# Mutating an antibody Fv against a Pelagibacterium MmcQ/YjbR protein

The target was an MmcQ/YjbR family DNA-binding protein from Pelagibacterium.

Target sequence: MDFDDVFAVASKFPGVVRSTSYGTPSIKLGTKFLLREREPGILALQRPSIDERDMLIEADPGLFFITDHYRDYPYVLVRMDRLTPEHFRALFETIWREKATKSQISAYDR

Starting Fv, numbered sequentially along each chain: VH: QVQLQQSGPRLVRPSQTLSLTCAISGDFDKTSINVFSWIRQSPSRGLEWLGRTFFGIIYKNDYAVSVKSRITVNPDTSRNQFTLQLNSVTPEDTALYYCARNRVRRLRSYIDYWGQGTLVTVSS VL: QSALTQPASVSGSPGQSITISCTGTSSDFGDDYSVTWYQQHPDKAPKVLLYYVNKRASGVSSRFSGSKSGNTASLTISGLQAEDQADYHCSSYTSSKQYVFGGGTKLTVL

Computed backbone of the complex, before any changes:
């Protein structure tokens, strides 16, 4: 996927906006940061916990990784050229539901 | 707290397939990735990890080297359960079988919750 | 054969301190913190006692402590009590993503 593909999937969730963060393309829920293309072809994506992030890396280290910078932060780096829209949607839905309002969740579940 | 409920036959004949099911309920986040294992215990070999399944967003199975030619673990997210199949069993496979939840971090993992176990006897 | 070596049995009197060792090879450990201890009472499932060498699981008394030096991990029980009579299993997560166990140690409280 490229970032336009990433946004095409993410934009189907209520309240999602495309933005710029740290000089790179990003996606937010209102003002809440969710993800950015940290480097060409690499997403930095927020996760619900460090434990969940580490389980993703253990499951597929060719898709998911971290640098030492992210060791103690609940983020995962994702190789976009190996990412499918279905996997991205599932990953994005988890963090979107954590930060969305009840109204936004109801609109999505309808 | 997560709840793990095991089911399956308690007697299996040699050369047949041992098949067990673990149903997952209680306090677990099924919208995230989770990791579950099968472990067995016998007087002769003690505790022996058999395999694990990553359950949820990403699906992956890892098996113990000692059984990887005979084992399959099948996750079923729609039913909140996972299964163990161990082919070509012998009396050496007689053991108390546990399903369990793993915690995983980089280079570190442990079992934070064990089911109560099911004794499976392999004999004629 | 168990990958990790534990003494088959240890004993102590109430109020004493005892130590249970767990020894492997360097390949048995993913890192210096990949050791877990489980307590198992008769006819019960194992229960996590210590993880990451020295972190106590929820509800575990501070009488239980752990350490590791080289390829030997240790479980220490101070102020020994009758309810500590149980089997104790060490375990490690290997760099090959395998879980290995010790043979177990039967603790008798005299």
């Amino acid at each position: 996927m490229d970032f336009d593909d990433v946004f095409a999937v993410a934009s189907k969730f209520p309240g999602v906006v495309r933005s710029t963060s740290y000089g790179t393309p990003s996606i937010k829920l209102g003002t809440k940061f969710l993800l950015r293309e940290r480097e060409p072809g690499i997403l930095a994506l927020q996760r619900p916990s460090i434990d969940e992030r580490d389980m993703l890396i253990e499951a597929d280290p060719g898709l998911f990784f971290i640098t030492d910078h992210y060791r103690d932060y609940p983020y995962v780096l994702v190789r976009m050229d190996r990412l499918t829209p279905e996997h991205f949607r599932a990953l994005f839905e988890t963090i979107w539901r954590e930060k969305a309002t009840k109204s936004q969740i109801s609109a999505y579940d309808r | 707290q997560v709840q793990l409920q095991q089911s399956g036959p308690r007697l299996v004949r040699p050369s047949q397939t041992l098949s067990l099911t673990c149903a997952i309920s209680g306090d677990f986040d099924k919208t995230s990735i989770n990791v579950f294992s099968w472990i067995r215990q016998s007087p002769s070999r003690g505790l022996e990890w058999l395999g694990r399944t990553f359950f949820g967003i990403i699906y992956k199975n890892d098996y113990a080297v000692s059984v990887k030619s005979r084992i399959t673990v099948n996750p079923d997210t729609s039913r909140n359960q996972f299964t163990l199949q161990l082919n070509s069993v012998t009396p050496e496979d007689t053991a108390l079988y546990y399903c369990a939840r793993n915690r995983v971090r980089r280079l570190r993992s442990y079992i934070d919750y064990w089911g109560q176990g099911t004794l499976v006897t392999v004999s004629s | 054969q168990s990958a990790l070596t534990q003494p088959a049995s240890v004993s102590g009197s109430p109020g004493q301190s005892i130590t249970i060792s767990c020894t492997g090879t360097s390949s048995d450990f993913g890192d210096d913190y990949s050791v877990t201890w489980y307590q198992q009472h008769p006819d019960k499932a194992p229960k996590v006692l210590l993880y990451y060498v020295n972190k106590r699981a929820s509800g575990v008394s501070s009488r239980f402590s752990g350490s590791k030096s080289g390829n030997t991990a240790s479980l220490t029980i101070s102020g020994l009590q009758a309810e500590d009579q149980a089997d104790y299993h060490c375990s490690s997560y290997t760099s090959s993503k395998q879980y290995v166990f010790g043979g177990g140690t039967k603790l008798t409280v005299l």

All structures and outcomes here were computational predictions, not laboratory measurements.

## The heavy-chain loops facing target residues 52 to 59

Round 1 mutated H:phenylalanine 54 to arginine (H: and L: mark the binder's heavy and light chains; unprefixed residues are the target's). The variant ranked far lower than the starting design, which remained the incumbent. The CDR-H2 ring had rested on Met55, Glu58 and Ala59, and with arginine the complex could not be placed reliably. A flexible, charged side chain was probably a poor cover for this largely nonpolar patch.

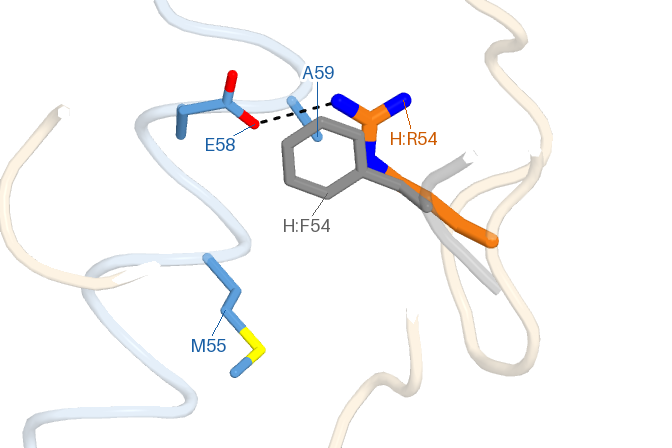
H:phenylalanine 54 (gray) to arginine (orange), beside target Met55, Glu58 and Ala59 (blue). Throughout, dashed lines are the polar contacts of just the one model drawn; the description keeps to bonds found in a majority of the models.

Round 2 changed H:arginine 106 to glutamate, a predicted gain that made it the new incumbent. Both residues formed a backbone hydrogen bond from CDR-H3 to Asp54, but the arginine had also held its positive charge near Arg71. Relief of that repulsion was the likely benefit.

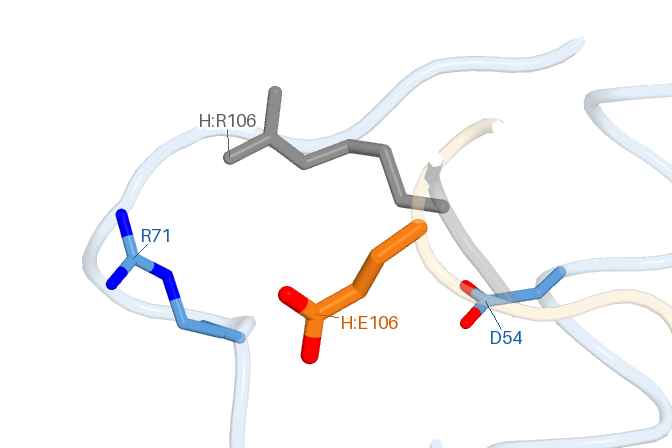
H:arginine 106 to glutamate, with target Asp54 and Arg71.

Round 3 paired H:isoleucine 33 to phenylalanine with H:isoleucine 58 to leucine, and predicted binding was much weaker. H:Ile33 in CDR-H1 had lain against Glu52, Met55 and Leu56, and H:Ile58 against Ala59, Phe64 and His87. The variant had no dependable binding mode. Since both replacements were hydrophobic, shape was the likelier problem, although neither could be singled out.

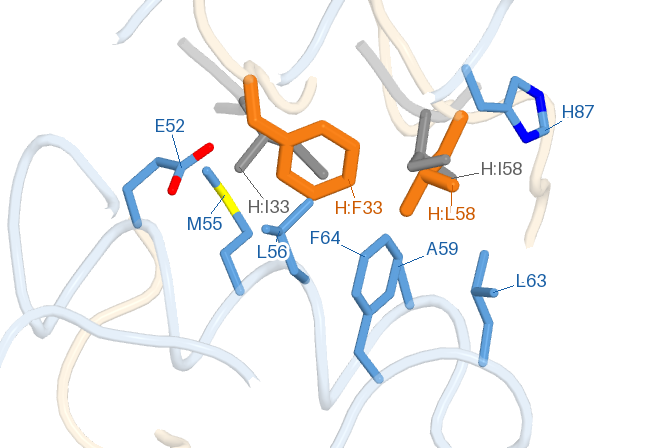
H:isoleucine 33 to phenylalanine and H:isoleucine 58 to leucine, near target Met55, Leu56, Phe64 and His87.

## Around target Glu58 and Leu91

Round 4 took L:lysine 97 to tyrosine and ranked about level, so the incumbent stayed. Tyrosine kept the CDR-L3 contact with Glu58 but gave up the hydrogen bond to its backbone. H:Lys60 picked up such a bond and H:Ile57 reached Leu56, which may have offset the loss.

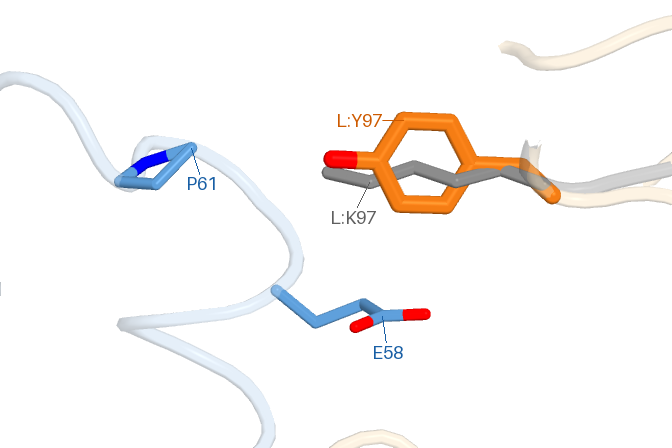
L:lysine 97 to tyrosine, beside target Glu58 and Pro61.

Round 5 combined H:isoleucine 57 to valine with H:leucine 107 to lysine. The pair ranked higher and was carried forward. Valine kept Ala90 and Leu91 and added His87, while position H:107 only grazed Glu58 with either side chain. CDR-H1 also adjusted: H:Thr31 traded its backbone hydrogen bond to Thr94 for contact with Glu52, and H:Ser32 went from leaning on Glu52 to hydrogen bonding with it and Arg47. Valine may have seated better, or lysine may have suited the acidic surroundings; the round could not separate the two.

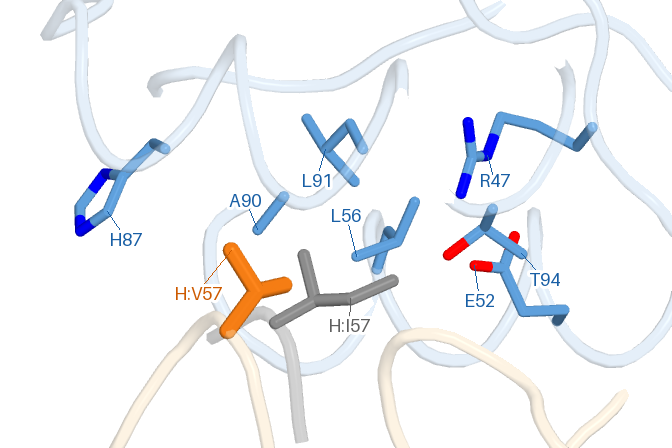
H:isoleucine 57 to valine, near target His87, Ala90 and Leu91.

## The target's acidic residues

Round 6 introduced H:threonine 31 to arginine and H:serine 32 to aspartate, a large predicted loss. Where threonine had sat against Glu52, arginine only brushed Pro48, Glu52 and Glu98. Aspartate bonded to Ser49 instead of Arg47 and Glu52, and H:Glu106 lost its backbone bond to Asp54. A carboxylate beside Glu52 was plausibly unfavorable, though the arginine may have contributed too.

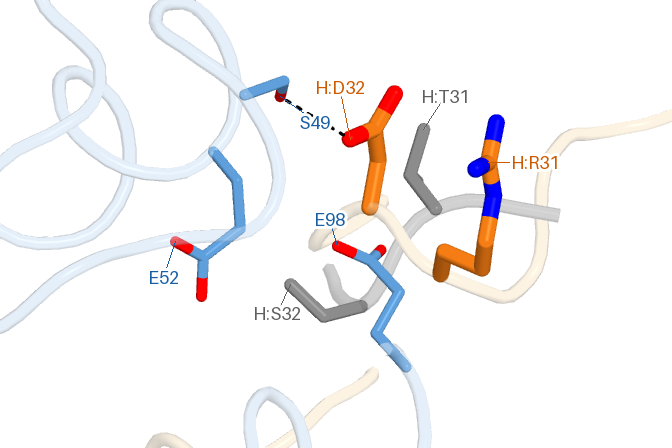
H:threonine 31 to arginine and H:serine 32 to aspartate near target Ser49, Glu52 and Glu98, with the old binder superposed on the new pose.

Round 7 mutated H:isoleucine 58 to leucine, H:arginine 105 to glutamate and L:lysine 97 to aspartate. This variant was expected to be a much weaker binder. In the incumbent, H:Ile58 had touched Ala59, Phe64 and His87, H:Arg105 had lain on Ile50, and L:Lys97 had formed a salt bridge with Glu58. No trustworthy pose emerged afterwards. Turning two positive charges negative opposite an acidic helix was a likely cause, although the leucine had also featured in round 3's loss.

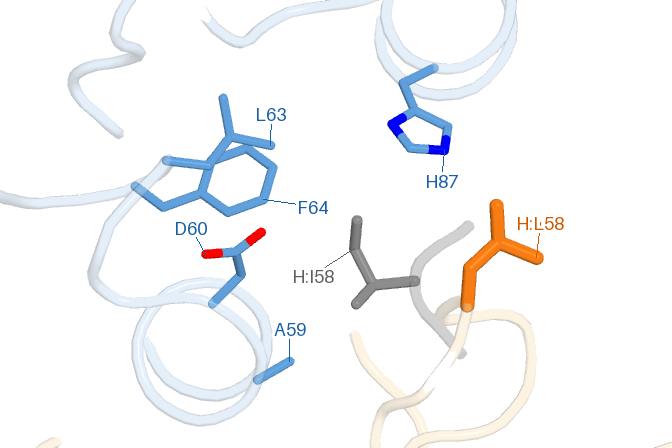
H:isoleucine 58 to leucine near target Ala59, Phe64 and His87, with the variant superposed on the earlier pose.

## Target Met55 and the neighboring hydrophobic surface

Round 8 brought together H:valine 35 to phenylalanine, H:valine 104 to arginine and H:lysine 107 to arginine, and ranked far below the incumbent. Both valine replacements still reached Met55. H:Arg104 formed a salt bridge with Glu58, and H:Arg107 made one with Asp54 plus a backbone bond to Asp51. However, the pose shifted, and H:Ser32 lost its bonds to Arg47 and Glu52. Extra bulk over Met55 may have displaced the Fv, at a cost the new salt bridges did not repay.

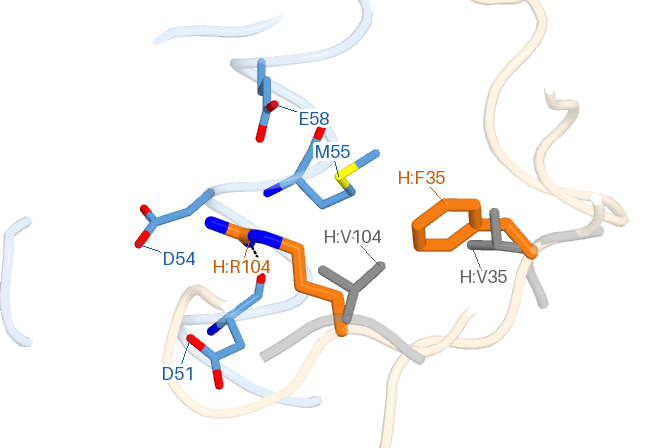
H:valine 104 to arginine and H:valine 35 to phenylalanine near target Met55 and Glu58, with the old binder superposed on the new pose.

Round 9 changed H:phenylalanine 54 to tyrosine, H:valine 57 to tryptophan and H:glutamate 106 to aspartate. Predicted binding was far weaker. Tyrosine preserved the contacts with Glu58 and Ala59, and tryptophan added Leu56 and Phe64 to those valine had made. The shorter aspartate kept the backbone bond to Asp54 but lacked the salt bridge to Arg71 that glutamate made in this incumbent. The H:Ser32 bonds went as well. No single mutation could be blamed, but broader hydrophobic contact did not rescue the combination.

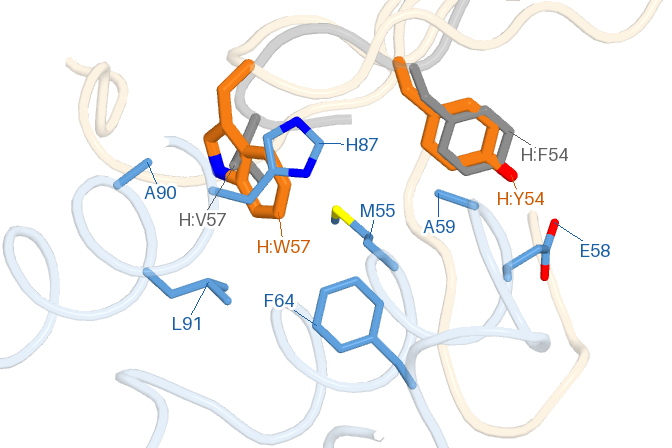
H:valine 57 to tryptophan and H:phenylalanine 54 to tyrosine, with target Glu58, Ala59, Phe64 and Leu91.

Round 10 tested H:valine 104 to tryptophan alone, and it ranked lower. The indole met the same Met55 and Glu58 as valine had. H:Glu106 gained a backbone bond to Asp51, H:Thr31 left Glu52 for Thr94 and Arg97, and H:Ser32 again lost its bonds. The larger side chain found no new partner and probably fitted the space less well.

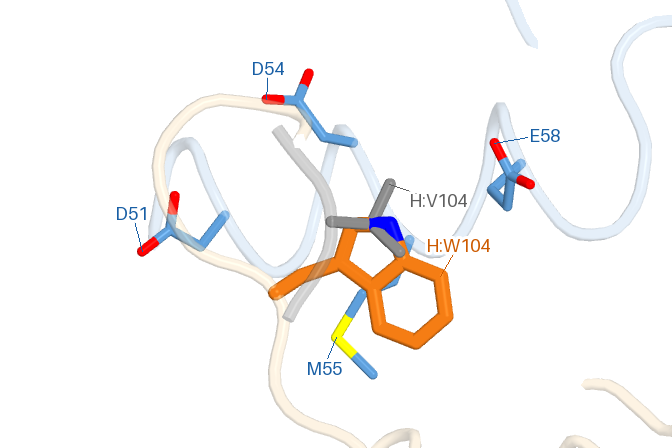
H:valine 104 to tryptophan, beside target Met55 and Glu58.

Round 11 mutated H:isoleucine 33 to leucine, H:phenylalanine 55 to isoleucine and H:glutamate 106 to asparagine. Predicted binding was stronger, and all three entered the incumbent. Leucine held Met55 and Leu56 but released Glu52, while position H:55 made no consistent target contact before or after. Asparagine kept the backbone bond to Asp54 without the Arg71 salt bridge. Nearby, H:Phe54 gained Met55 and H:Ile58 gained Leu56, so better hydrophobic packing was a reasonable explanation, whichever mutation produced it. The H:Ser32 bonds disappeared here too, which argued against their loss alone explaining the earlier setbacks.

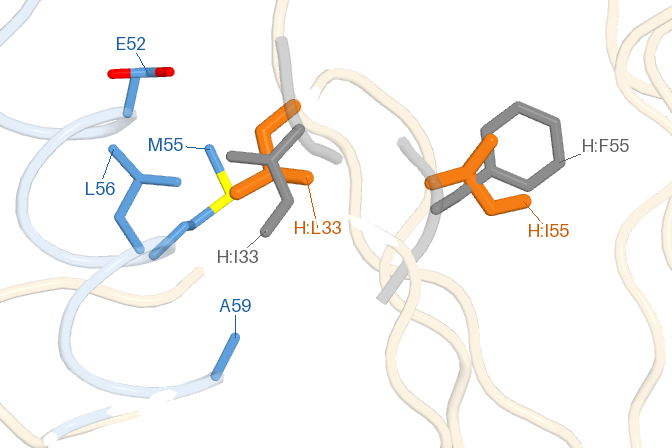
H:isoleucine 33 to leucine and H:phenylalanine 55 to isoleucine, with target Glu52, Met55, Leu56 and Ala59.

Round 12 combined H:valine 57 to isoleucine, H:valine 104 to tyrosine and H:lysine 107 to arginine, for a large predicted loss. Isoleucine added Leu56, tyrosine still met Met55 and Glu58, and arginine found no stable partner. H:Arg52 gained a salt bridge to Glu58, but H:Phe54 came off Met55 and H:Ile58 exchanged Leu56 for Phe64, undoing the packing gained in round 11. Bulk at H:104 was again a suspect.

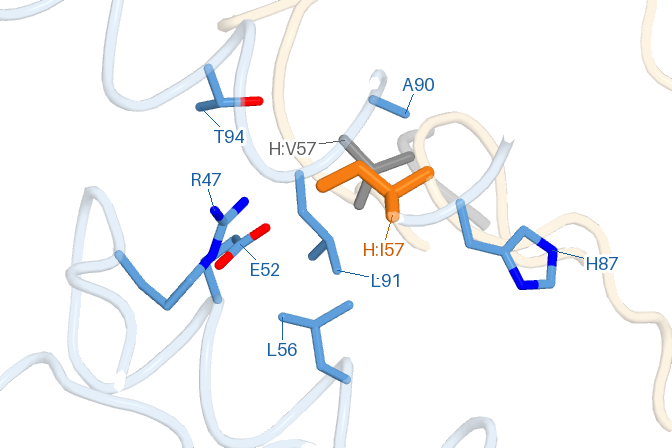
H:valine 57 to isoleucine, near target Leu56, Ala90 and Leu91.

## The rim around CDR-H1

Round 13 made the mutations H:serine 32 to lysine and H:arginine 105 to lysine, and the design ranked much lower. Serine had only skimmed Glu52, and its replacement made no lasting contact. H:Lys105 kept the salt bridge to Asp51 but lay against that residue instead of Ile50. Both H:Val35 and H:Phe54 lost Met55, and H:Asn106 lost its bond to Asp54. The cost of the pair seemed to reach the center of the interface.

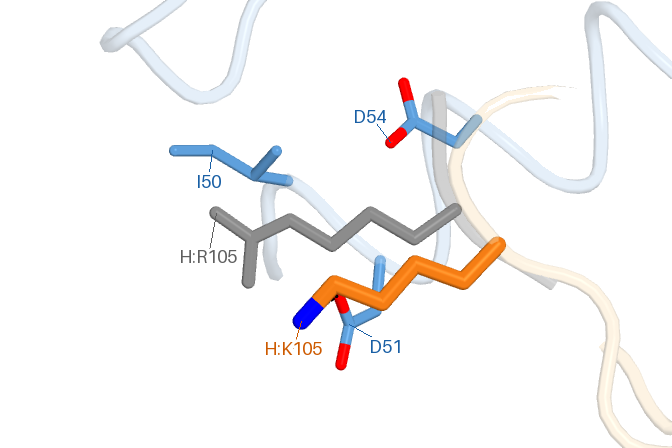
H:arginine 105 to lysine, with target Ile50, Asp51 and Asp54.

Round 14 joined H:serine 32 to isoleucine with H:lysine 60 to threonine, giving what was expected to be a far weaker binder. Isoleucine found Pro48, and H:Thr31 regained its backbone bond to Thr94. H:Thr60 still touched Ala59 but lacked lysine's hydrogen bond to that backbone, perhaps for want of reach. H:Phe54 also slipped off Met55, and either loss could have mattered.

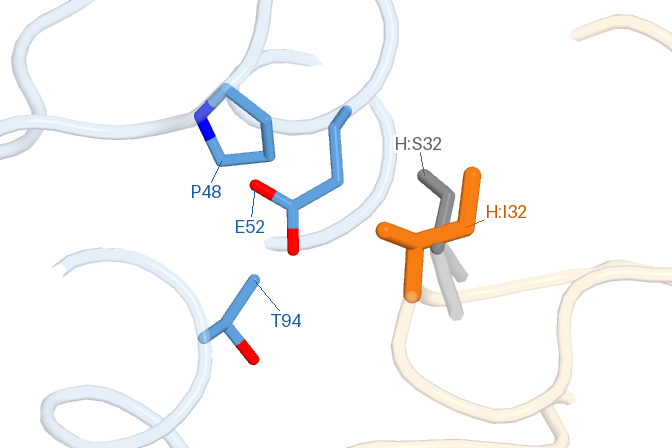
H:serine 32 to isoleucine, near target Pro48, Glu52 and Thr94.

Round 15 changed H:serine 32 to threonine and H:lysine 107 to serine. Predicted binding was essentially unchanged, and neither was kept. Threonine added a glancing contact with Pro48 to the one with Glu52, and H:Ser107 grazed Glu58 as lysine had, consistent with both positions being peripheral.

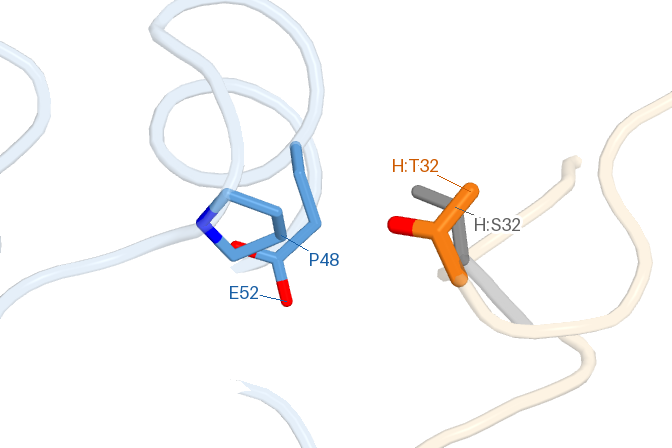
H:serine 32 to threonine, beside target Pro48 and Glu52.

## The interface as a whole

The best design came from round 11 and ranked far higher than the start, with a confidently predicted interface. It carried H:Leu33, H:Ile55, H:Val57, H:Asn106 and H:Lys107, with the light chain unchanged.

Final Fv: VH: QVQLQQSGPRLVRPSQTLSLTCAISGDFDKTSLNVFSWIRQSPSRGLEWLGRTFIGVIYKNDYAVSVKSRITVNPDTSRNQFTLQLNSVTPEDTALYYCARNRVRNKRSYIDYWGQGTLVTVSS VL: QSALTQPASVSGSPGQSITISCTGTSSDFGDDYSVTWYQQHPDKAPKVLLYYVNKRASGVSSRFSGSKSGNTASLTISGLQAEDQADYHCSSYTSSKQYVFGGGTKLTVL

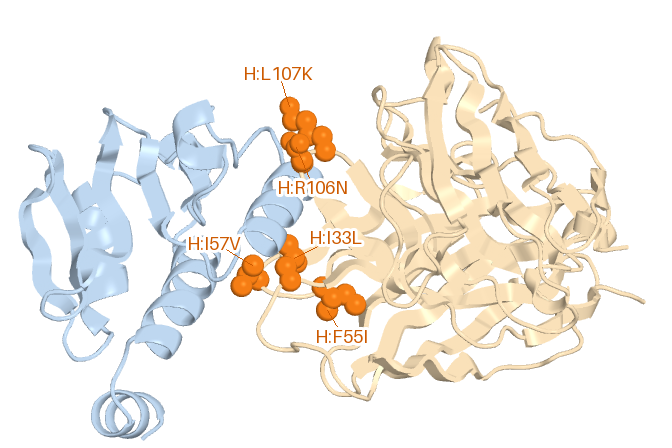
The final complex, with the target pale blue, the binder pale orange and the side chains that differ from the start as orange spheres.

The predictions favored close hydrophobic cover of Met55, Leu56 and Ala59, supplied by phenylalanine at H:54 and aliphatic side chains at H:33, H:35, H:58 and H:104, with a compact H:Val57 on Ala90 and Leu91. Around that core they favored polar partners for the acidic helix: H:Arg105 spanning Ile50 and Asp51, H:Lys60 reaching the Ala59 backbone, and L:Tyr93 and L:Lys97 bonding to Glu58. At H:106 they favored glutamate or asparagine, which kept the backbone bond to Asp54 without placing a positive charge beside Arg71.

They disfavored arginine at H:54 and tryptophan at H:104. Less certainly, because the mutations came in groups, they also disfavored other bulky residues at H:33, H:35, H:57 and H:104, leucine at H:58, charges at H:32, and acids at H:105 and L:97. Designs that gained salt bridges or wider contacts often ranked lower, so the predictions favored preserving the fit around Met55 over adding interactions.